Student: What is the target, and where is its site?

Tutor: It is HPr from Bacillota, a phosphocarrier protein involved in sugar uptake. The site is a mostly helical patch, with loop residues alongside.

Student: The target sequence is: MIREEIQVGGPHGLHARPAARLVQEAAKFQSRLRLYRGEKVADVKSILEVMSLAARPGERIILEADGPDEKEAVERLRALIRGEVPS

The starting minibinder is: EEEEEEEEEANELIMELAEILLQFEEQYKKGKKNSPKLRKLRKKMVELLKKIIKKFNIEISDSYFRKMGNPEYDYEDFDELIDKIMQRILEKQ

Co-folded model of the target and the binder:
Amino acid sequence: MIREEIQVGGPHGLHARPAARLVQEAAKFQSRLRLYRGEKVADVKSILEVMSLAARPGERIILEADGPDEKEAVERLRALIRGEVPS
Amino acid sequence: EEEEEEEEEANELIMELAEILLQFEEQYKKGKKNSPKLRKLRKKMVELLKKIIKKFNIEISDSYFRKMGNPEYDYEDFDELIDKIMQRILEKQ
Repeated sequence: MIREEIQVGGPHGLHARPAARLVQEAAKFQSRLRLYRGEKVADVKSILEVMSLAARPGERIILEADGPDEKEAVERLRALIRGEVPS
Repeated sequence: EEEEEEEEEANELIMELAEILLQFEEQYKKGKKNSPKLRKLRKKMVELLKKIIKKFNIEISDSYFRKMGNPEYDYEDFDELIDKIMQRILEKQ
């Protein structure tokens, strides 16, 4: 299990567009994926739950990954949460 | 059981809407703000938004309805509207 604090990037945080990208990518991994913002928790495979965090730019949230591909999941999702898109 | 089914339906519809919005953003950034493709994507988002509002019996102000018909409404405006709709869905659950 990996838990990593990540600073939310992008101009608007985890709104509909970045949330959709995150959920699309998260669906590719078998690991259990959760985001924590304070006491709020979201399943990263659910766009409703991700958006309900209302994470804004600059906020620090925790990504938790637990599964066979947890390392790869964290690396990929970190980039998306930070607003970093590999080219 | 009924709550789980409604939440799953809401999640699917919101995800569909957000995916269309990603396509809209991509086309919008290509520089033609009112292209036929953008108009088509805008229509799809508006229709899906109306479906969600009706399906989940969401009360939303007339100002948001007027925003949906505004041709200058861009992907950032749709982001905000989707957030509001999602919050209303969660408040009813």

Tutor: The binder's first and fourth helices face two stretches of the target, His15 to Gln24 and Ser46 to Ser52. All structures and outcomes here are computed estimates, and none has been measured. Each variant makes a swap in the binder and is compared with the incumbent, the best design so far.

Student: In the first helix, Met15 rests against the target's Ala20, Val23, Gln24 and Ile47. Predict the effect of M15N on complex formation.

Tutor: It is predicted to be disfavoured. Asn15 keeps only Ile47, probably because a short polar side chain cannot span this largely nonpolar patch.

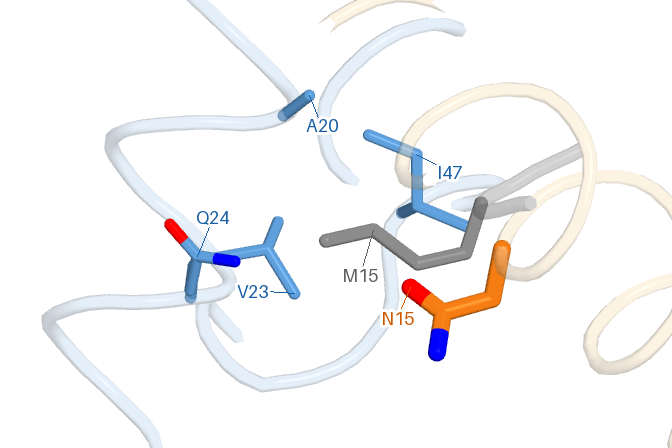
M15N beside the target's Ala20, Val23, Gln24 and Ile47, with the old side chain gray, the new one orange and target residues blue. Throughout, dashed lines are the polar contacts of just the one model drawn; some don't hold up in repeat predictions, and the text doesn't count them.

Student: Asn11 hydrogen-bonds to the target's Ser46 and the backbone of Ile47 and Leu48, and leans on Leu48. Gain, loss or no change from N11M?

Tutor: A large predicted loss, with no reliable bound arrangement. Methionine lacks the amide that makes those bonds, which likely anchor this part of the helix.

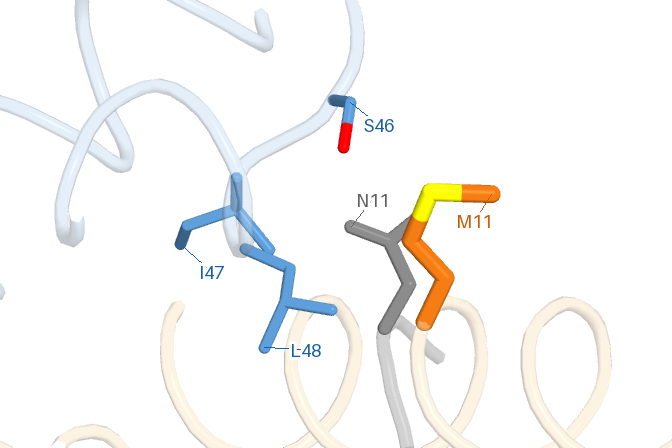
N11M with the target's Ser46, Ile47 and Leu48.

Student: Consider E76D in the fourth helix, where Glu76 only grazes the target's His12 and Arg17. Does it raise, lower or preserve binding?

Tutor: It raises predicted binding and becomes the incumbent. Asp76 forms a salt bridge with Arg17, although the binder's Asp79 slips off His15. The shorter side chain seems to place its charge better.

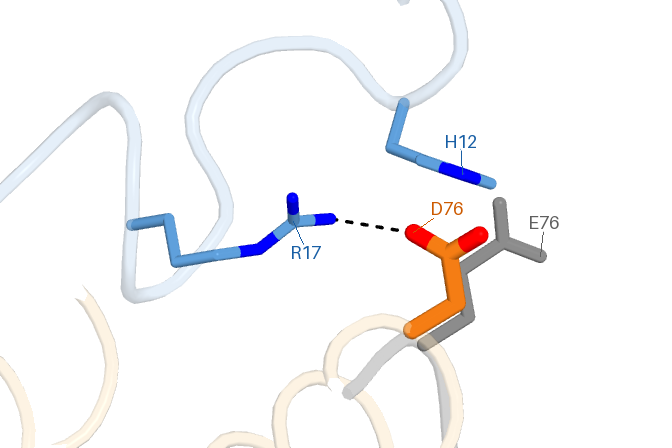
E76D with the target's His12 and Arg17.

Student: Leu21 lies against the target's Arg17. What does L21I do to complex formation?

Tutor: It is predicted to be strongly disfavoured. Ile21 still meets Arg17, but the binder's Met15, Ala18 and Leu22 lose contacts while the fourth helix gains some. Branching close to the backbone may shift how the first helix sits.

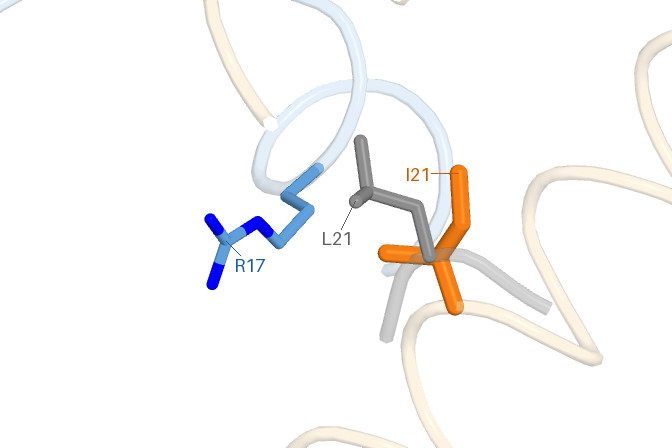
L21I with the target's Arg17.

Student: Asp79 rests on the target's Arg17, forms a salt bridge with it and hydrogen-bonds to its backbone. Gain, loss or no change from D79Y?

Tutor: A large loss is predicted. Tyr79 touches Ala16 and Arg17 but makes neither polar link, and the binder's Lys29 ends up near the like-charged Arg17. A bulky neutral ring apparently cannot replace the carboxylate.

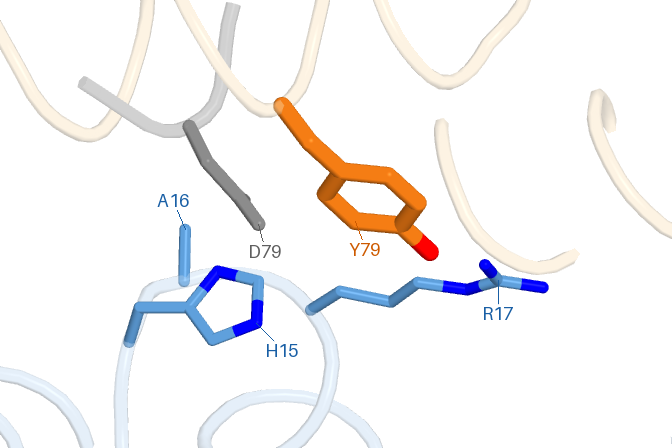
D79Y with the target's His15, Ala16 and Arg17.

Student: Consider A10S, where Ala10 just brushes the target's Leu48. Is binding raised, lowered or preserved?

Tutor: Sharply lowered, by prediction. Ser10 brushes Leu48 too, so the local contact explains little. Farther off, the binder's Ala18 and Ile82 leave the target's Ala16, and Asp79 loses its backbone hydrogen bond. Serine's weaker preference for helices might contribute.

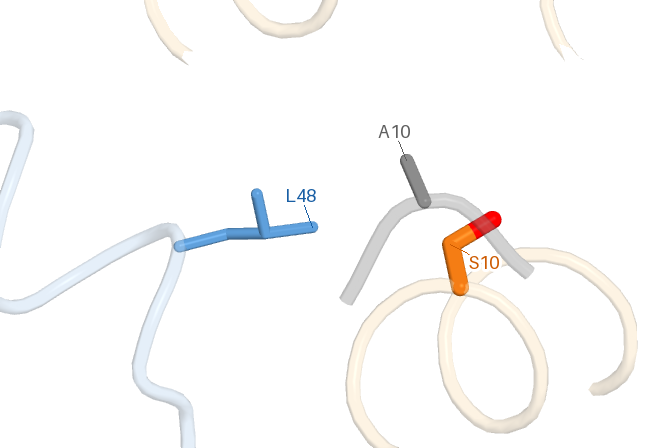
A10S with the target's Leu48.

Student: Glu25 lies against the target's Arg17 and forms salt bridges with both Arg17 and Arg21. Predict the outcome of E25I.

Tutor: Complex formation is expected to suffer badly, and no dependable pose emerges. Isoleucine offers no charge to either arginine, the likely cause.

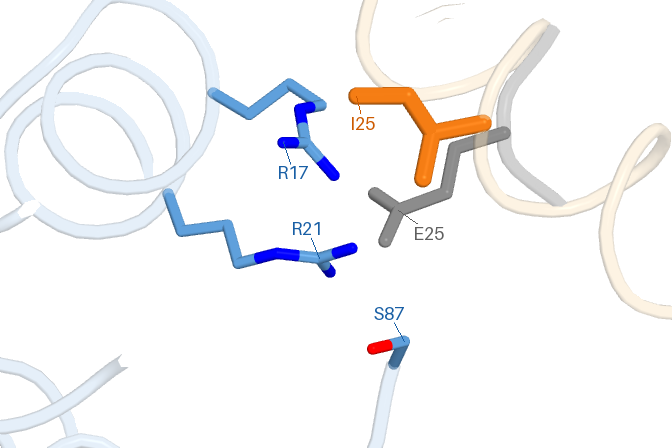
E25I laid onto the earlier design's pose, with the target's Arg17, Arg21 and Ser87.

Student: Now M15N on the incumbent carrying Asp76, with Met15 again covering the target's Ala20, Val23, Gln24 and Ile47. Gain, loss or no change?

Tutor: A predicted loss, this time large. Asn15 hardly reaches Val23 and Ile47, and the binder's Asn11 no longer leans on Leu48. Again the patch seems to need a longer, greasier side chain.

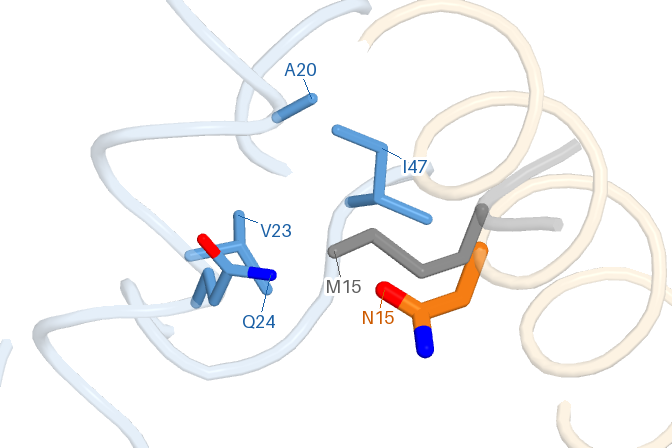
M15N with the target's Ala20, Val23, Gln24 and Ile47.

Student: Consider L22M. Leu22 nestles against the target's Arg17, Ala20 and Arg21. Which way does binding go?

Tutor: Down, in the prediction. Met22 keeps Ala20 and Arg21 but lets go of Arg17. An unbranched chain may support that arginine's hydrocarbon stem less well.

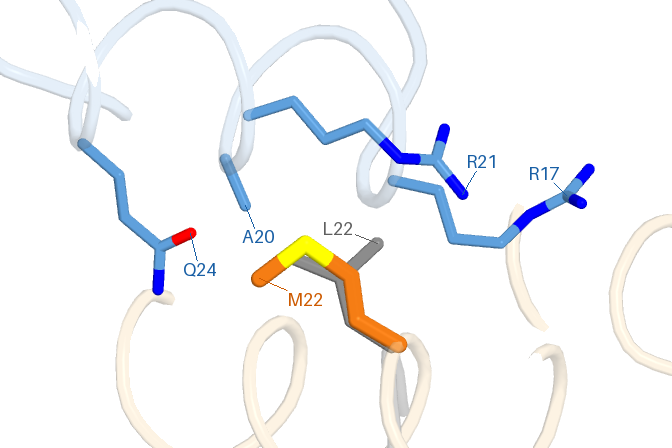
L22M with the target's Arg17, Ala20, Arg21 and Gln24.

Student: Back to Asp79, with its salt bridge and backbone hydrogen bond to the target's Arg17. How does D79E affect complex formation?

Tutor: It is predicted to be about unaffected, so Asp79 stays. Glu79 keeps both links, touches His15 and Ala16, and bonds to the Ala16 backbone. The extra contacts bring no clear benefit, suggesting that the carboxylate matters more than its reach.

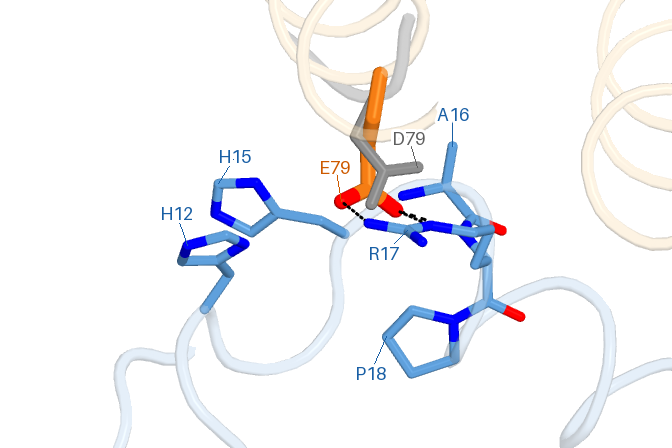
D79E with the target's His12, His15, Ala16, Arg17 and Pro18.

Student: Lys29 has no lasting contact with the target. Gain, loss or no change from K29Y?

Tutor: A large computed loss. Tyr29 has no lasting contact either, so the cause is unclear. The effect may be indirect, since the binder's Met15, Ala18 and Leu22 lose contacts with the target's Ala20, Ala16 and Arg17, respectively.

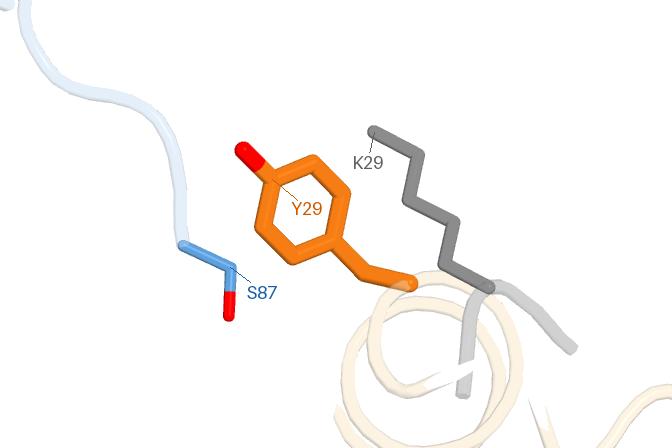
K29Y with the target's Ser87.

Student: Consider M15I, at the methionine spanning the target's Ala20, Val23, Gln24 and Ile47. Does it raise, lower or preserve binding?

Tutor: It greatly lowers predicted binding. Ile15 holds only Val23, and the binder's Asn11 loses its grip on Leu48. Being hydrophobic is apparently not enough without methionine's length and flexibility.

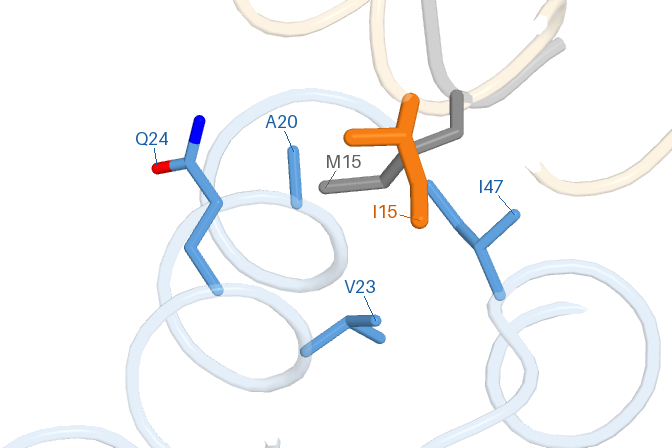
M15I with the target's Ala20, Val23, Gln24 and Ile47.

Student: Glu25 pairs with the target's Arg17 and Arg21. Predict complex formation after E25R.

Tutor: It is predicted to be heavily disfavoured, with no trustworthy placement of the binder. A positive charge facing those arginines would presumably repel them.

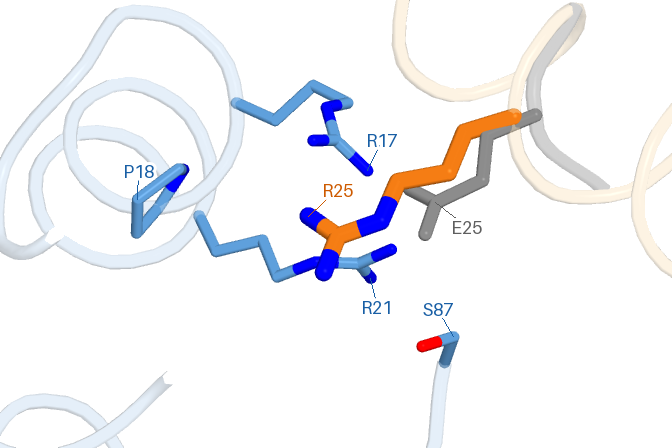
E25R laid onto the earlier design's pose, with the target's Arg17, Pro18, Arg21 and Ser87.

Student: Glu19 hydrogen-bonds to the target's Gln24. Gain, loss or no change from E19I?

Tutor: Essentially no predicted change, and Glu19 stays. Ile19 only skims Gln24, so that hydrogen bond appears dispensable.

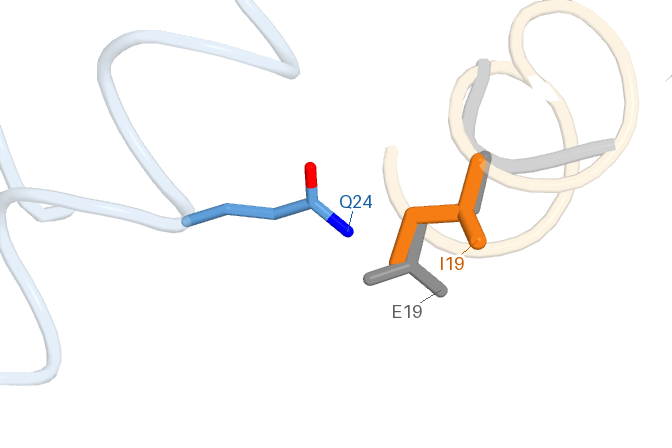
E19I with the target's Gln24.

Student: Consider D83V in the fourth helix, where Asp83 scarcely reaches the target's Met51. What happens to binding?

Tutor: It is predicted to rise, and this variant becomes the incumbent, keeping Asp76. Val83 settles against His15 and Met51, while the binder's Asp79 gains a hydrogen bond to His15 and contact with Ala16. A small nonpolar group probably suits that ring and methionine better than a charge does.

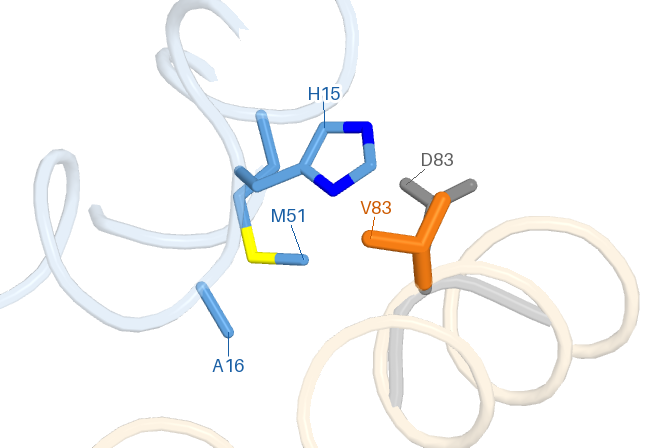
D83V with the target's His15, Ala16 and Met51.

Student: Leu22 still meets the target's Arg17, Ala20 and Arg21. What is the outlook for complex formation with L22I?

Tutor: It is expected to be much the same, so Leu22 remains. Ile22 gives up Ala20 but keeps both arginines. Set beside the methionine variant, this suggests that the Arg17 contact matters more than the Ala20 one.

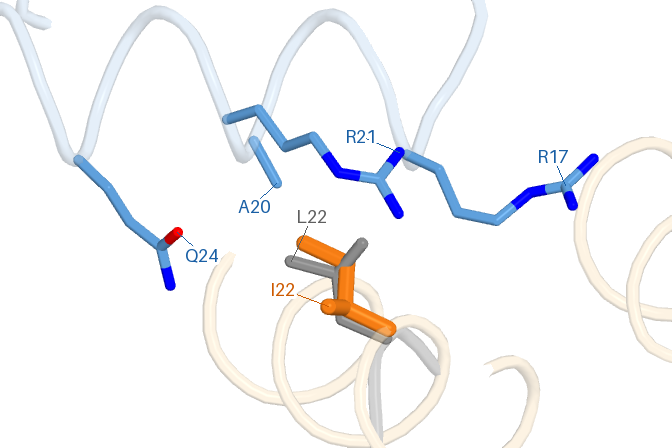
L22I with the target's Arg17, Ala20, Arg21 and Gln24.

Student: Gain, loss or no change from E25D, given Glu25's salt bridges to the target's Arg17 and Arg21?

Tutor: A large predicted loss. Asp25 bridges only to Arg17, the binder's Asp76 loses its own salt bridge, and Val83 leaves His15. This position seems to need both the negative charge and the length to reach Arg21.

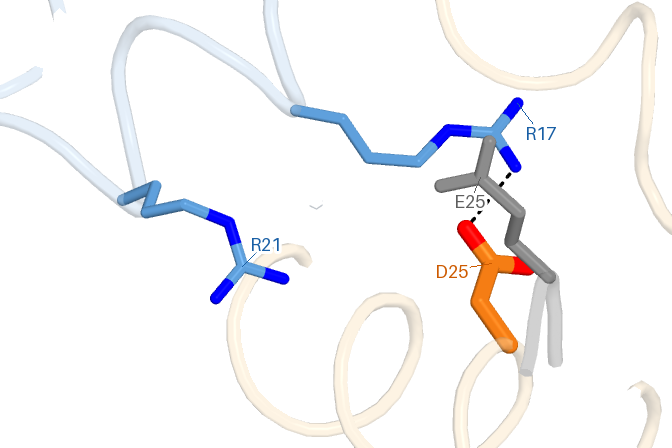
E25D with the target's Arg17 and Arg21.

Student: Consider N11D. Asn11 touches the target's Ser46 and Leu48, and hydrogen-bonds to Ser46 and the backbone of Ile47 and Leu48. Is binding raised, lowered or preserved?

Tutor: Predicted binding falls steeply, and no convincing pose is found. Aspartate has a similar shape, but it cannot donate a hydrogen bond and its charge may be costly to bury. As with methionine, the missing amide is the likely problem.

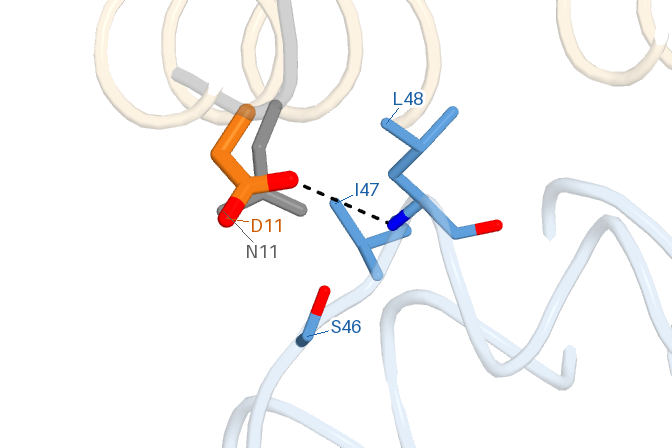
N11D with the target's Ser46, Ile47 and Leu48.

Student: Glu91, near the binder's end, makes no consistent contact with the target. Predict the outcome of E91A.

Tutor: Complex formation is predicted to be roughly unaffected, and Glu91 is kept. Ala91 also stays clear of the target, which probably explains the indifference.

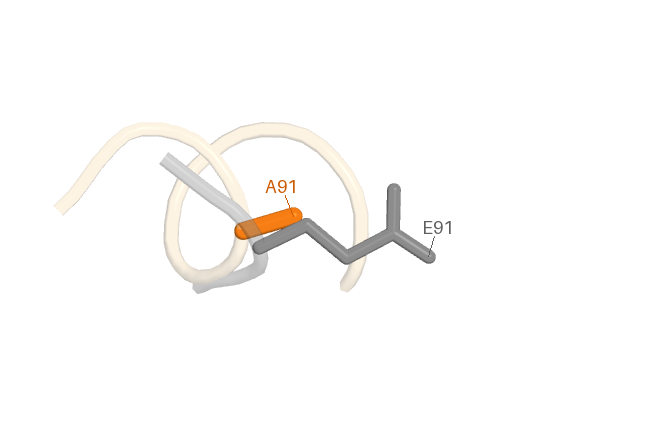
E91A, with no target residue close enough to be drawn.

Student: Which design is best overall?

Tutor: The one carrying E76D+D83V, predicted to be far better than the start, with a confidently modelled interface. Its sequence is: EEEEEEEEEANELIMELAEILLQFEEQYKKGKKNSPKLRKLRKKMVELLKKIIKKFNIEISDSYFRKMGNPEYDYDDFDELIVKIMQRILEKQ

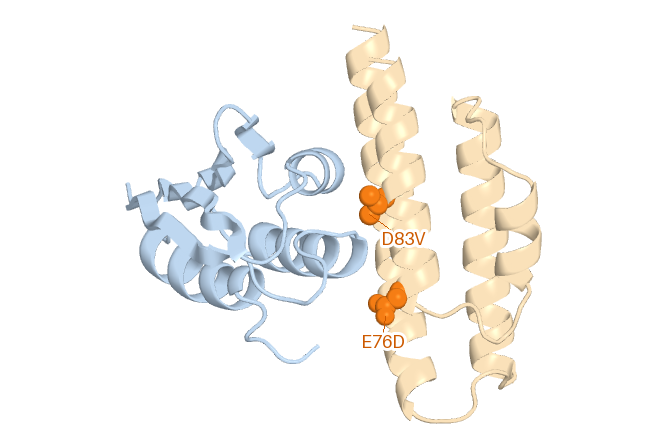
The whole final complex, with the target pale blue, the binder pale orange and the side chains changed by E76D+D83V as orange spheres.

Student: So what does this target want from a binder?

Tutor: The predictions favour acidic side chains around the target's Arg17 and Arg21: glutamate at binder position 25 to reach both, aspartate at 76, and either acid at 79. Beside them, they favour leucine at 21 and leucine or isoleucine at 22, lying against Arg17.

Elsewhere they favour the binder's Asn11 for hydrogen bonds to the target's Ser46 and the adjoining backbone, Met15 across Ala20, Val23, Gln24 and Ile47, and Val83 against His15 and Met51. The binder's Ile14, Tyr75, Ile82 and Met86 also make contacts, though no swap tests them. Positions 19 and 91 tolerate the swaps tried.

The predictions argue against removing or reversing the charges facing the arginines, shortening the side chains at 15 or 25, and replacing the amide at 11. They also warn against assuming that a residue with little contact is free to change, since both A10S and K29Y are computed to cost a great deal.